# Variants of a nanobody against a Sphingomonadales lysozyme inhibitor domain protein

The target was a C-type lysozyme inhibitor domain-containing protein from Sphingomonadales.

Target sequence: MRRSAPLALAAATLMLAACASTPARTGTSYDCDRGTRLVVNYLPNAAIVRVNGRQTMTLRSTPANMGQIYENKSGARLHRTGNSVTWNTALRSAPESCRVAMRPL

Starting nanobody, numbered sequentially like the target: EVQLVESGGGLVQAGGSLRLSCAASGFTFDDLYHGWYRQAPGKQRVVVASIFNDEDFHYPDSVKGRFTISRDNAKNTVYLQMNSLKPEDTAVYYCAKLWPDDDEFWLHWGQGTQVTVSS

Predicted structure:
């Protein structure tokens, strides 16, 4: 189940030796209540979000009373509280509830 | 195939400067994440500079004000300007690029370039 992070760390460690890069799959996948699928990379002060395998957005971290809020000026918003995530955009402003999904190998 | 090649490392005295380059090939134009990381012997690889969406930058406190990341999209190259170098900055420096592919992200790494800062 939770193999992506350890594999990514191992690949990064081995990069000291090779002439060629060794890419690693990364990010956390989510399934949302109204059918949206997200893959999210949480980075320092930002989240990079892939929506339905089509659109990619960079969201800045902003202050939050609970958890972490990531948003952009176009109205996209991701709010993370522990394992719970909500997602909305300007066009679909009612937040969806999203759960971590297992990605196939 | 995406390839990242770092250059510009070397030996420099404390207080000096170096400019690292990261040339990308196999490129599909995008404005996604680039980062510079470093790894000292026996330590974990850590981020020292990040660029998001052209104008969004992040630096840890240990290098803030001394290191600057920049991008030249016409040359498909990312730079790290390192000023006021300290012996503690000695490490192998790696560039990294995040690439989307279908419903996934892949993090690609260069081979690394050695930076050695002498007292």
């Amino acid at each position: 189940m939770r193999r992506s992070a350890p594999l990514a760390l191992a690949a990064a460690t081995l990069m000291l030796a090779a002439c060629a890069s060794t890419p690693a799959r990364t990010g956390t996948s989510y399934d949302c209540d109204r059918g949206t699928r997200l893959v999210v990379n949480y980075l320092p002060n930002a989240a990079i979000v892939r929506v339905n395998g089509r659109q990619t957005m960079t969201l800045r971290s902003t202050p939050a009373n609970m958890g972490q809020i990531y948003e952009n000026k176009s109205g996209a918003r991701l709010h993370r509280t522990g394992n719970s995530v909500t997602w909305n955009t300007a066009l679909r402003s009612a937040p969806e509830s999203c759960r971590v999904a297992m990605r196939p190998l | 195939e995406v390839q990242l090649v770092e250059s510009g490392g070397g030996l420099v005295q404390a207080g000096g400067s170096l400019r690292l380059s990261c040339a990308a090939s196999g490129f599909t134009f995008d404005d996604l994440y680039h980062g510079w990381y470093r790894q000292a012997p026996g330590k974990q690889r850590v981020v020292v500079a990040s660029i998001f969406n052209d104008e969004d930058f992040h630096y840890p406190d240990s290098v803030k004000g001394r290191f600057t990341i920049s991008r030249d999209n016409a040359k498909n190259t990312v730079y790290l300007q390192m000023n006021s170098l300290k012996p503690e900055d000695t490490a192998v420096y790696y560039c990294a690029k995040l690439w989307p592919d279908d419903d996934e992200f892949w993090l690609h790494w260069g081979q690394g370039t050695q930076v050695t800062v002498s007292s």

All structures and binding effects here were model predictions, and experiments might show something different.

## Y33->M + D103->Q

The binder's Y33, in CDR1, lay against target L43 and I48. Its D103, in CDR3, formed a salt bridge with target R37 and a hydrogen bond to the backbone of target G53. The two swaps left the nanobody a far weaker predicted binder than the starting design.

The mutant could not be placed reliably on the target. Losing the aromatic ring, the charge or both may have been responsible.

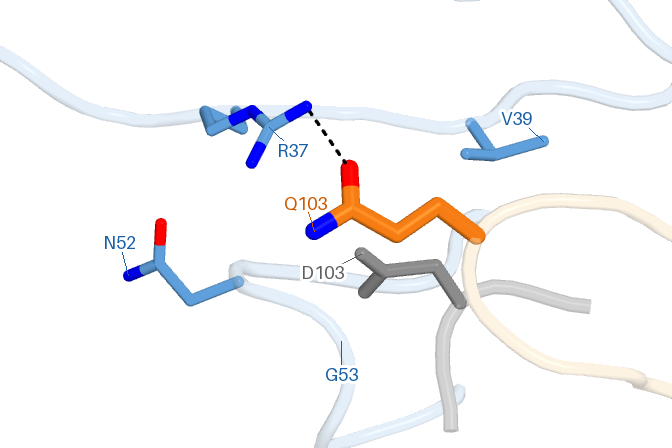
D103->Q near target R37, V39, N52 and G53, with the old side chain gray, the new one orange and target residues blue. The close-ups each come from a single predicted structure, whose polar contacts are dashed; the text goes by what most predictions agree on, which may be fewer bonds.

## L32->I + D103->H

L32 in CDR1 touched target T56, while the binder's D103 paired with target R37. Swapping both appeared detrimental to predicted binding.

No dependable bound structure emerged. Isoleucine branches closer to the backbone than leucine, and histidine lacks aspartate's negative charge, so either change could have disturbed the fit.

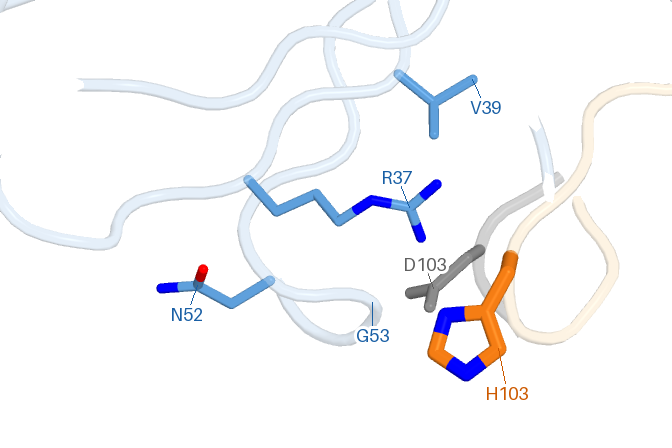
D103->H beside target R37, V39, N52 and G53.

## D56->S + F105->P

D56 in CDR2 made a salt bridge with target R60. F105 in CDR3 sat among target T26, V39, N41, I48, V49, R50 and T56, its backbone hydrogen-bonded to that of T26. Once both swaps were made, the modelled interaction was undermined.

The binding arrangement became uncertain. Proline has neither a backbone NH nor a large side chain, a plausible handicap here, although the serine also removed a charge.

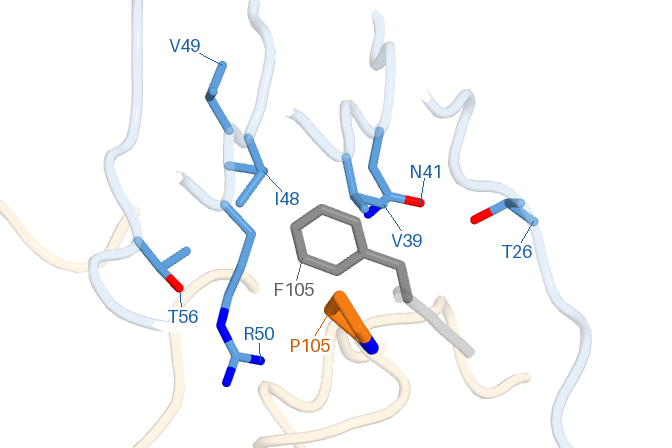
F105->P among target T26, V39, N41, I48 and R50.

## F52->P + D103->G

F52 in CDR2 rested on target L43, A46 and T58, and the binder's D103 engaged target R37 and G53. Relative to the current lead, still the starting design, this mutant did essentially nothing to predicted binding and was not kept.

P52 retained target A46 and made a backbone hydrogen bond to target T58. G103 only grazed target V39, R50 and G53, and the binder's D102 lost its backbone bond to R50. The R37 salt bridge seemed dispensable, unless the proline had compensated for its loss.

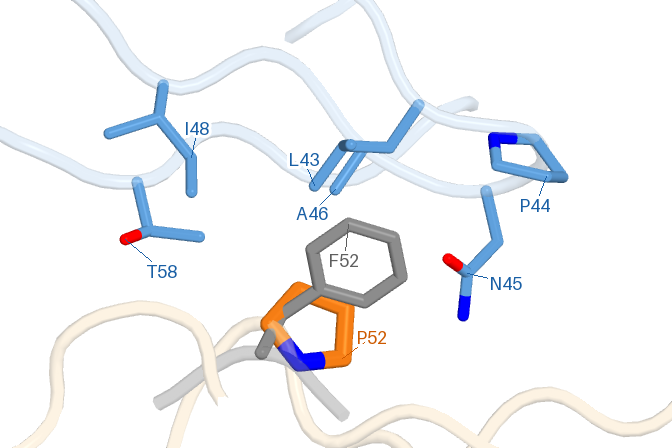
F52->P beside target L43, A46, I48 and T58.

## L32->S + D102->A + D103->I

The binder's L32 touched target T56, its D102 bonded through the backbone to target R50, and its D103 paired with target R37. The triple swap was predicted to be unfavorable.

There was no trustworthy structure to explain why. A small hydrophobic contact was at stake, and removing two acids may have reduced attraction to this arginine-rich surface.

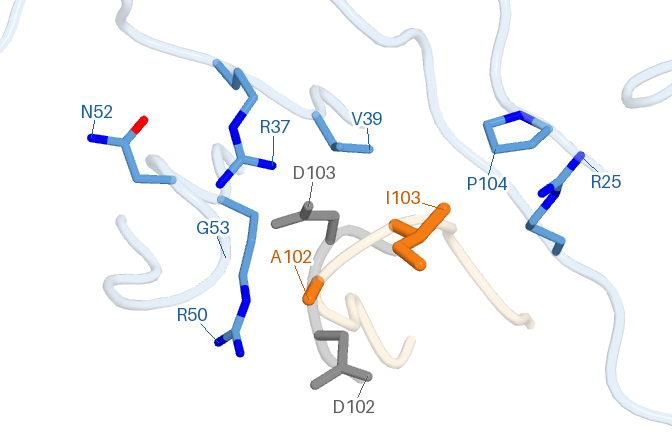
D102->A + D103->I, laid onto the earlier design's pose, near target R25, R37, R50 and G53.

## W106->Y + L107->Y

In CDR3, W106 lay along target P23, A24 and R25, and L107 shared a backbone hydrogen bond with target A24. Two tyrosines left the nanobody a weaker binder in the prediction.

Its position on the target was unresolved. The smaller ring at 106 or the added bulk at 107 might have unsettled the backbone pairing.

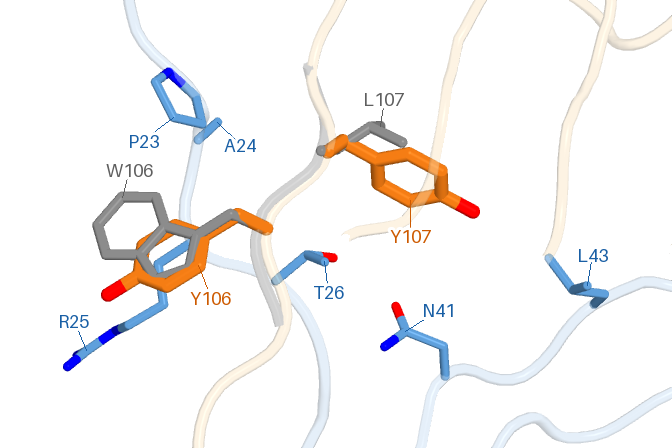
W106->Y + L107->Y alongside target P23, A24, R25 and T26.

## F105->A

The binder's F105 reached across a broad patch that included target V39, N41, I48 and R50. Trimming it to alanine appeared highly detrimental to computed binding.

The mutant had no well-defined bound position. Because this swap came alone, the loss belonged to position 105. Alanine can still form backbone hydrogen bonds, so the likely cause was missing side-chain packing.

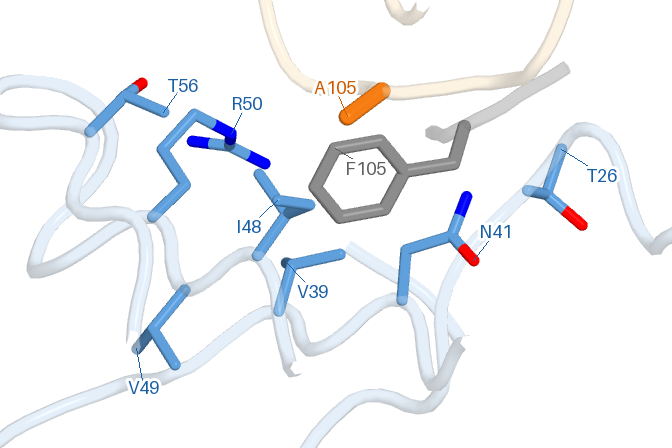
F105->A facing target T26, V39, N41, I48 and R50.

## P100->V + W106->Y

P100 in CDR3 leaned on target R50, and the binder's W106 covered target P23 through R25. With these swaps made, the predicted interaction was strengthened, and the mutant became the current lead.

V100 still met target R50, and Y106 kept target P23 and R25. Elsewhere, binder L32, V47 and W99 gained contacts with target I48, P44 and P23, respectively, while binder Y33, F52 and D102 gave some up. The benefit may have come from this wider resettling. Tyrosine was evidently acceptable at 106, casting suspicion on L107->Y in the earlier pair.

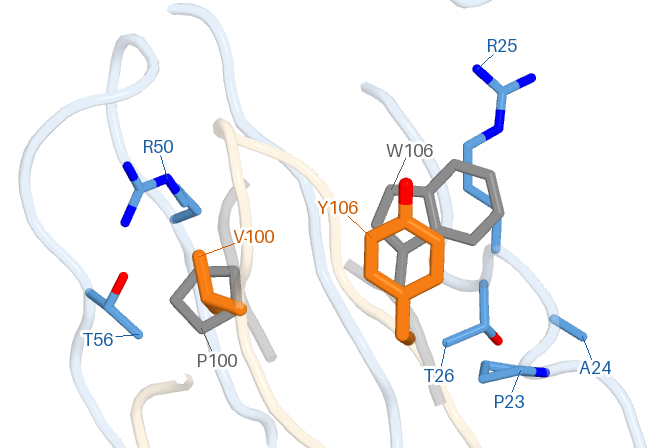
P100->V + W106->Y with target P23, A24, R25 and R50.

## H58->I

In the current lead, H58 of CDR2 lay against target N45. What this single swap did to predicted binding was improve it, and it was carried forward.

I58 kept target N45 and also reached target R60, while the binder's Y37 met target P44. A nonpolar side chain may have fitted better against the carbon portions of these polar neighbors.

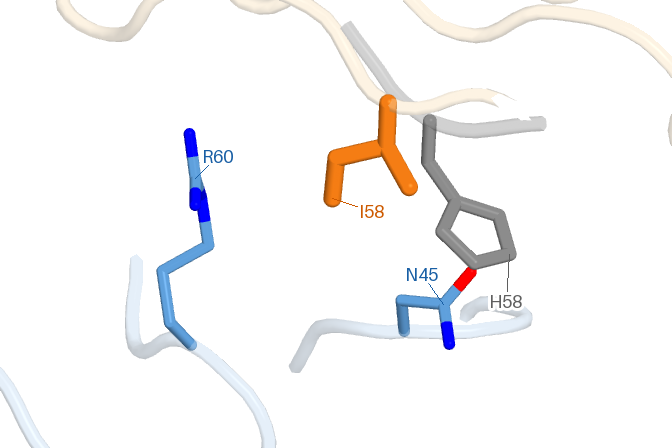
H58->I next to target N45 and R60.

## F52->I + E55->S

The binder's F52 now contacted target A46, I48 and T58, whereas E55, also in CDR2, had no lasting partner. This pair of swaps was computed to be strongly unfavorable.

I52 held target A46 and T58 but lost I48. S55 remained unengaged, and the binder's Y106 gained target A24. Since proline had been tolerated at 52, ring loss alone was an incomplete explanation. Isoleucine's branched shape may have fitted poorly, or the serine may have contributed.

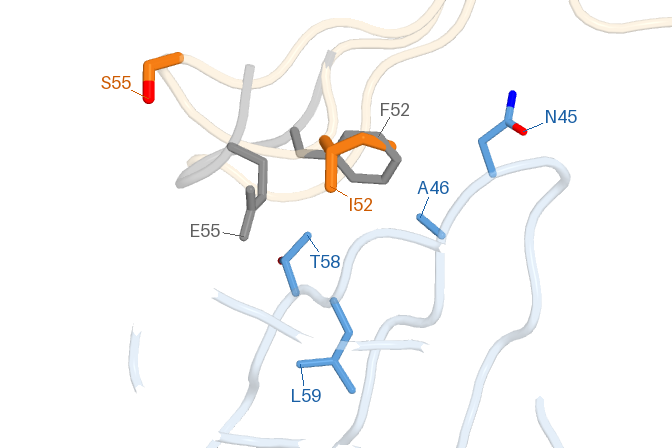
F52->I + E55->S near target N45, A46, T58 and L59, with the old binder laid onto the new pose.

## E55->G + D56->W

The binder's E55 had no steady contact, and its D56 by now only brushed target R60. The swaps left the nanobody a stronger predicted binder, and both entered the current lead.

W56 lay against target A46 and R60, while the binder's I58 lost touch with that arginine. An indole offers a broad face to arginine, which probably suited this site. G55 made no lasting contact but may have helped the loop accommodate the ring.

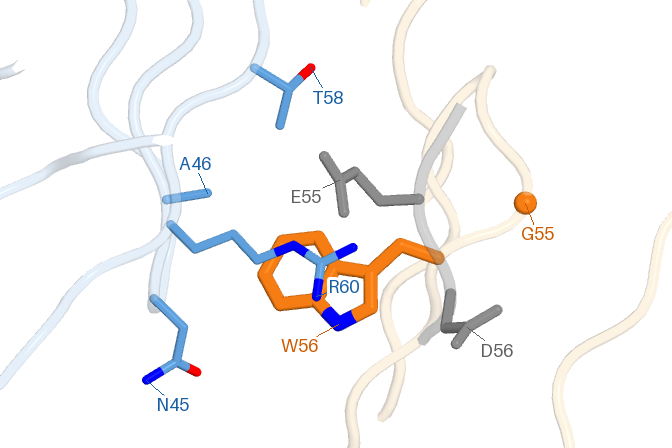
E55->G + D56->W beside target N45, A46, T58 and R60.

## F52->I + E104->D

The binder's F52 touched target A46, I48 and T58. E104 in CDR3 lay against target R25 and formed salt bridges with it and target R103. Together the swaps appeared severely detrimental to modelled binding.

I52 retained only target T58. D104 kept both salt bridges and added a hydrogen bond to the backbone of target G27. Among other shifts, binder F105 and L107 lost their packing against target T26. The shorter acid may have tugged CDR3 out of place, although I52 had now featured in two large losses.

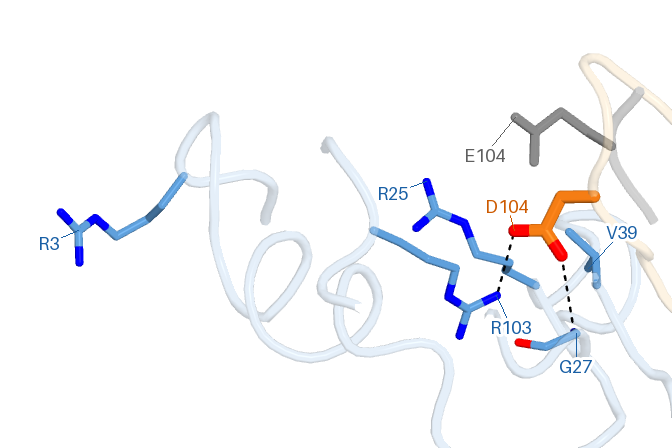
E104->D with target R25, G27 and R103.

## Y33->T + F105->Q

The binder's Y33 rested on target L43, and its F105 covered target T26, V39, N41, I48 and R50. Once both rings were replaced, the predicted interaction was badly undermined.

No reliable complex was obtained. A polar glutamine probably suited the patch around target V39 and I48 poorly, in keeping with the alanine result, and threonine may have fallen short of target L43.

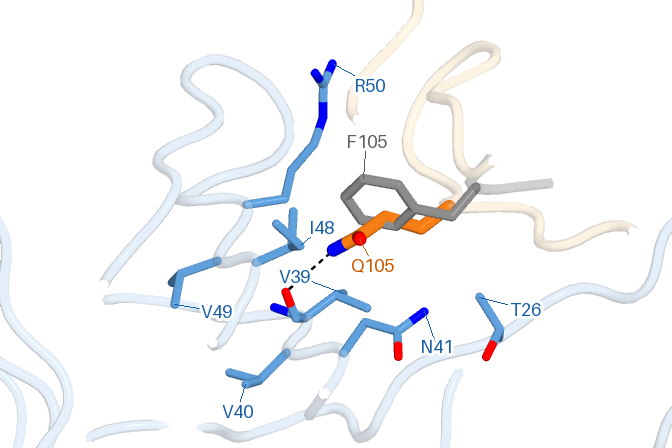
F105->Q among target T26, V39, N41, I48 and R50.

## Y33->F + D103->L

The binder's Y33 touched target L43, while its D103 now formed a salt bridge with target R50 and lay against target G53. Relative to the current lead, this mutant sharply reduced predicted binding.

F33 still met target L43 and L103 still met target G53, so the contacts explained little. The salt bridge was gone, but an earlier mutant had tolerated losing this acid. The tyrosine hydroxyl may therefore have mattered, though no swap isolated it.

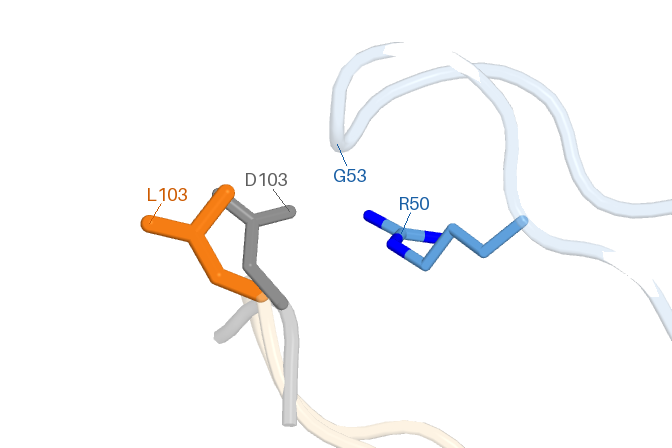
D103->L beside target R50 and G53.

## V100->P + D103->Y + F105->L

In CDR3, V100 touched target R50, D103 paired with the same arginine, and F105 occupied the patch around target V39 and I48. The combination was predicted to be favorable and became the current lead.

The restored P100 kept target R50, and Y103 lay against target N52 and G53. L105 preserved the backbone bond to target T26 and contacts with target V39, N41, I48 and R50. Binder Y33 and L98 gained target I48, and binder Y106 gained target A24. Leucine apparently supplied enough hydrophobic bulk, and a flat ring may have suited the target loop at G53, but the credit could not be divided.

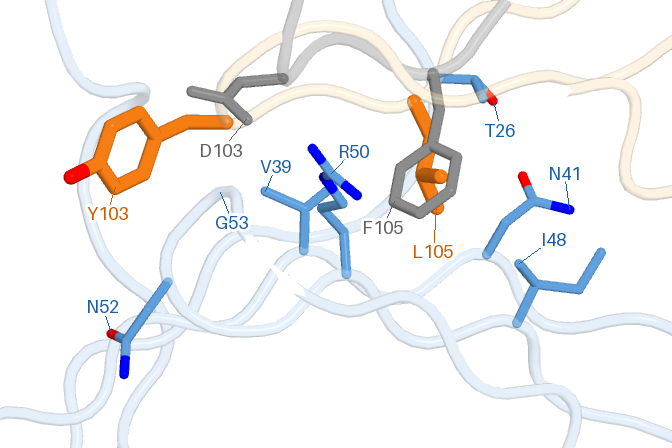
D103->Y + F105->L with target V39, N41, I48, R50, N52 and G53.

## I58->S + Y106->L

The binder's I58 touched target N45, and its Y106 lay along target A24 and R25. After both swaps, the modelled interaction was preserved at about the level of the current lead, which stayed in place.

S58 hydrogen-bonded to target N45, and L106 met target P23 and R25. Binder W56 gained target N45, while binder L105 lost target N41. A polar bond may have substituted for packing at 58, and an aromatic ring seemed optional at 106.

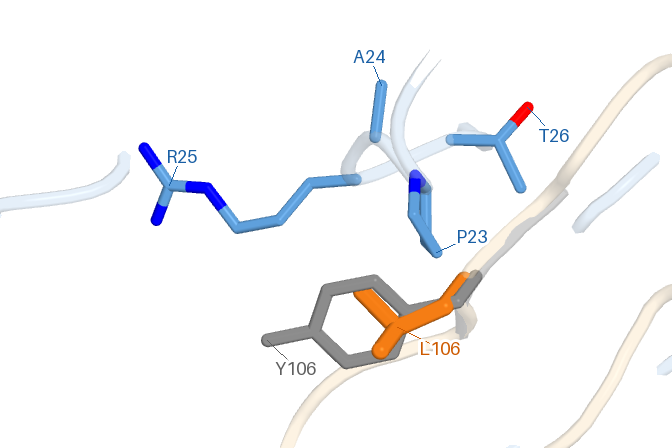
Y106->L alongside target P23, A24, R25 and T26.

## L98->H + E104->A

L98 in CDR3 sat against target N41 and I48, and the binder's E104 bridged target R25 and R103. These swaps appeared very detrimental to predicted binding.

The mutant could not be positioned with confidence. Alanine could form neither salt bridge, and histidine brought polarity to a partly hydrophobic contact, so either could have been responsible.

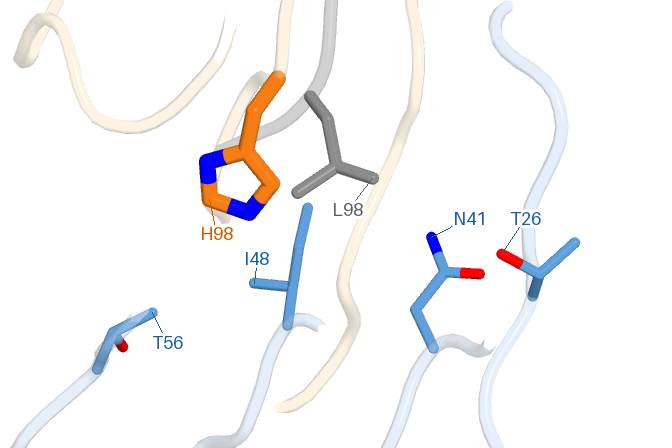
L98->H near target T26, N41, I48 and T56.

## The resulting design

The best design overall was the lead obtained with V100->P + D103->Y + F105->L. It differed from the start by E55->G + D56->W + H58->I + D103->Y + F105->L + W106->Y. It was predicted to bind far better than the starting nanobody, with a confidently modelled interface.

Final sequence: EVQLVESGGGLVQAGGSLRLSCAASGFTFDDLYHGWYRQAPGKQRVVVASIFNDGWFIYPDSVKGRFTISRDNAKNTVYLQMNSLKPEDTAVYYCAKLWPDDYELYLHWGQGTQVTVSS

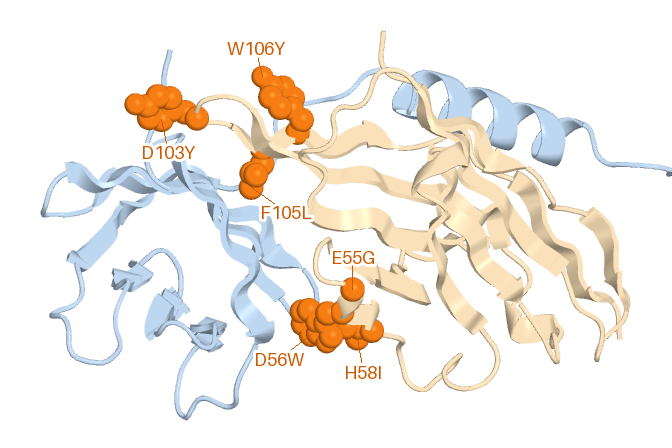
The final complex, with the target pale blue, the binder pale orange and side chains that differ from the start as orange spheres.

## What the predictions favored

CDR3 carried much of the interface, pairing the backbones of binder 105 and 107 with target T26 and A24. The predictions favored a substantial hydrophobic side chain at 105, leucine or phenylalanine, over target V39 and I48, with binder L98 alongside. The best design also had glutamate at 104 between target R25 and R103, and tyrosine at 103 against target N52 and G53, where an acid was not required.

Outside CDR3, the favored binder had aromatic residues: Y33 on target L43 and I48, F52 across target A46, I48 and T58, and W56, preceded by glycine, against target R60. Isoleucine outperformed histidine at binder position 58, though serine there was tolerated together with leucine at 106.

The clearest thing to avoid was a tiny side chain at binder position 105. On the less direct evidence of combined swaps, the predictions also disfavored proline or glutamine there, isoleucine at 52, histidine at 98, tyrosine at 107, and replacement of the binder's L32, Y33 or E104.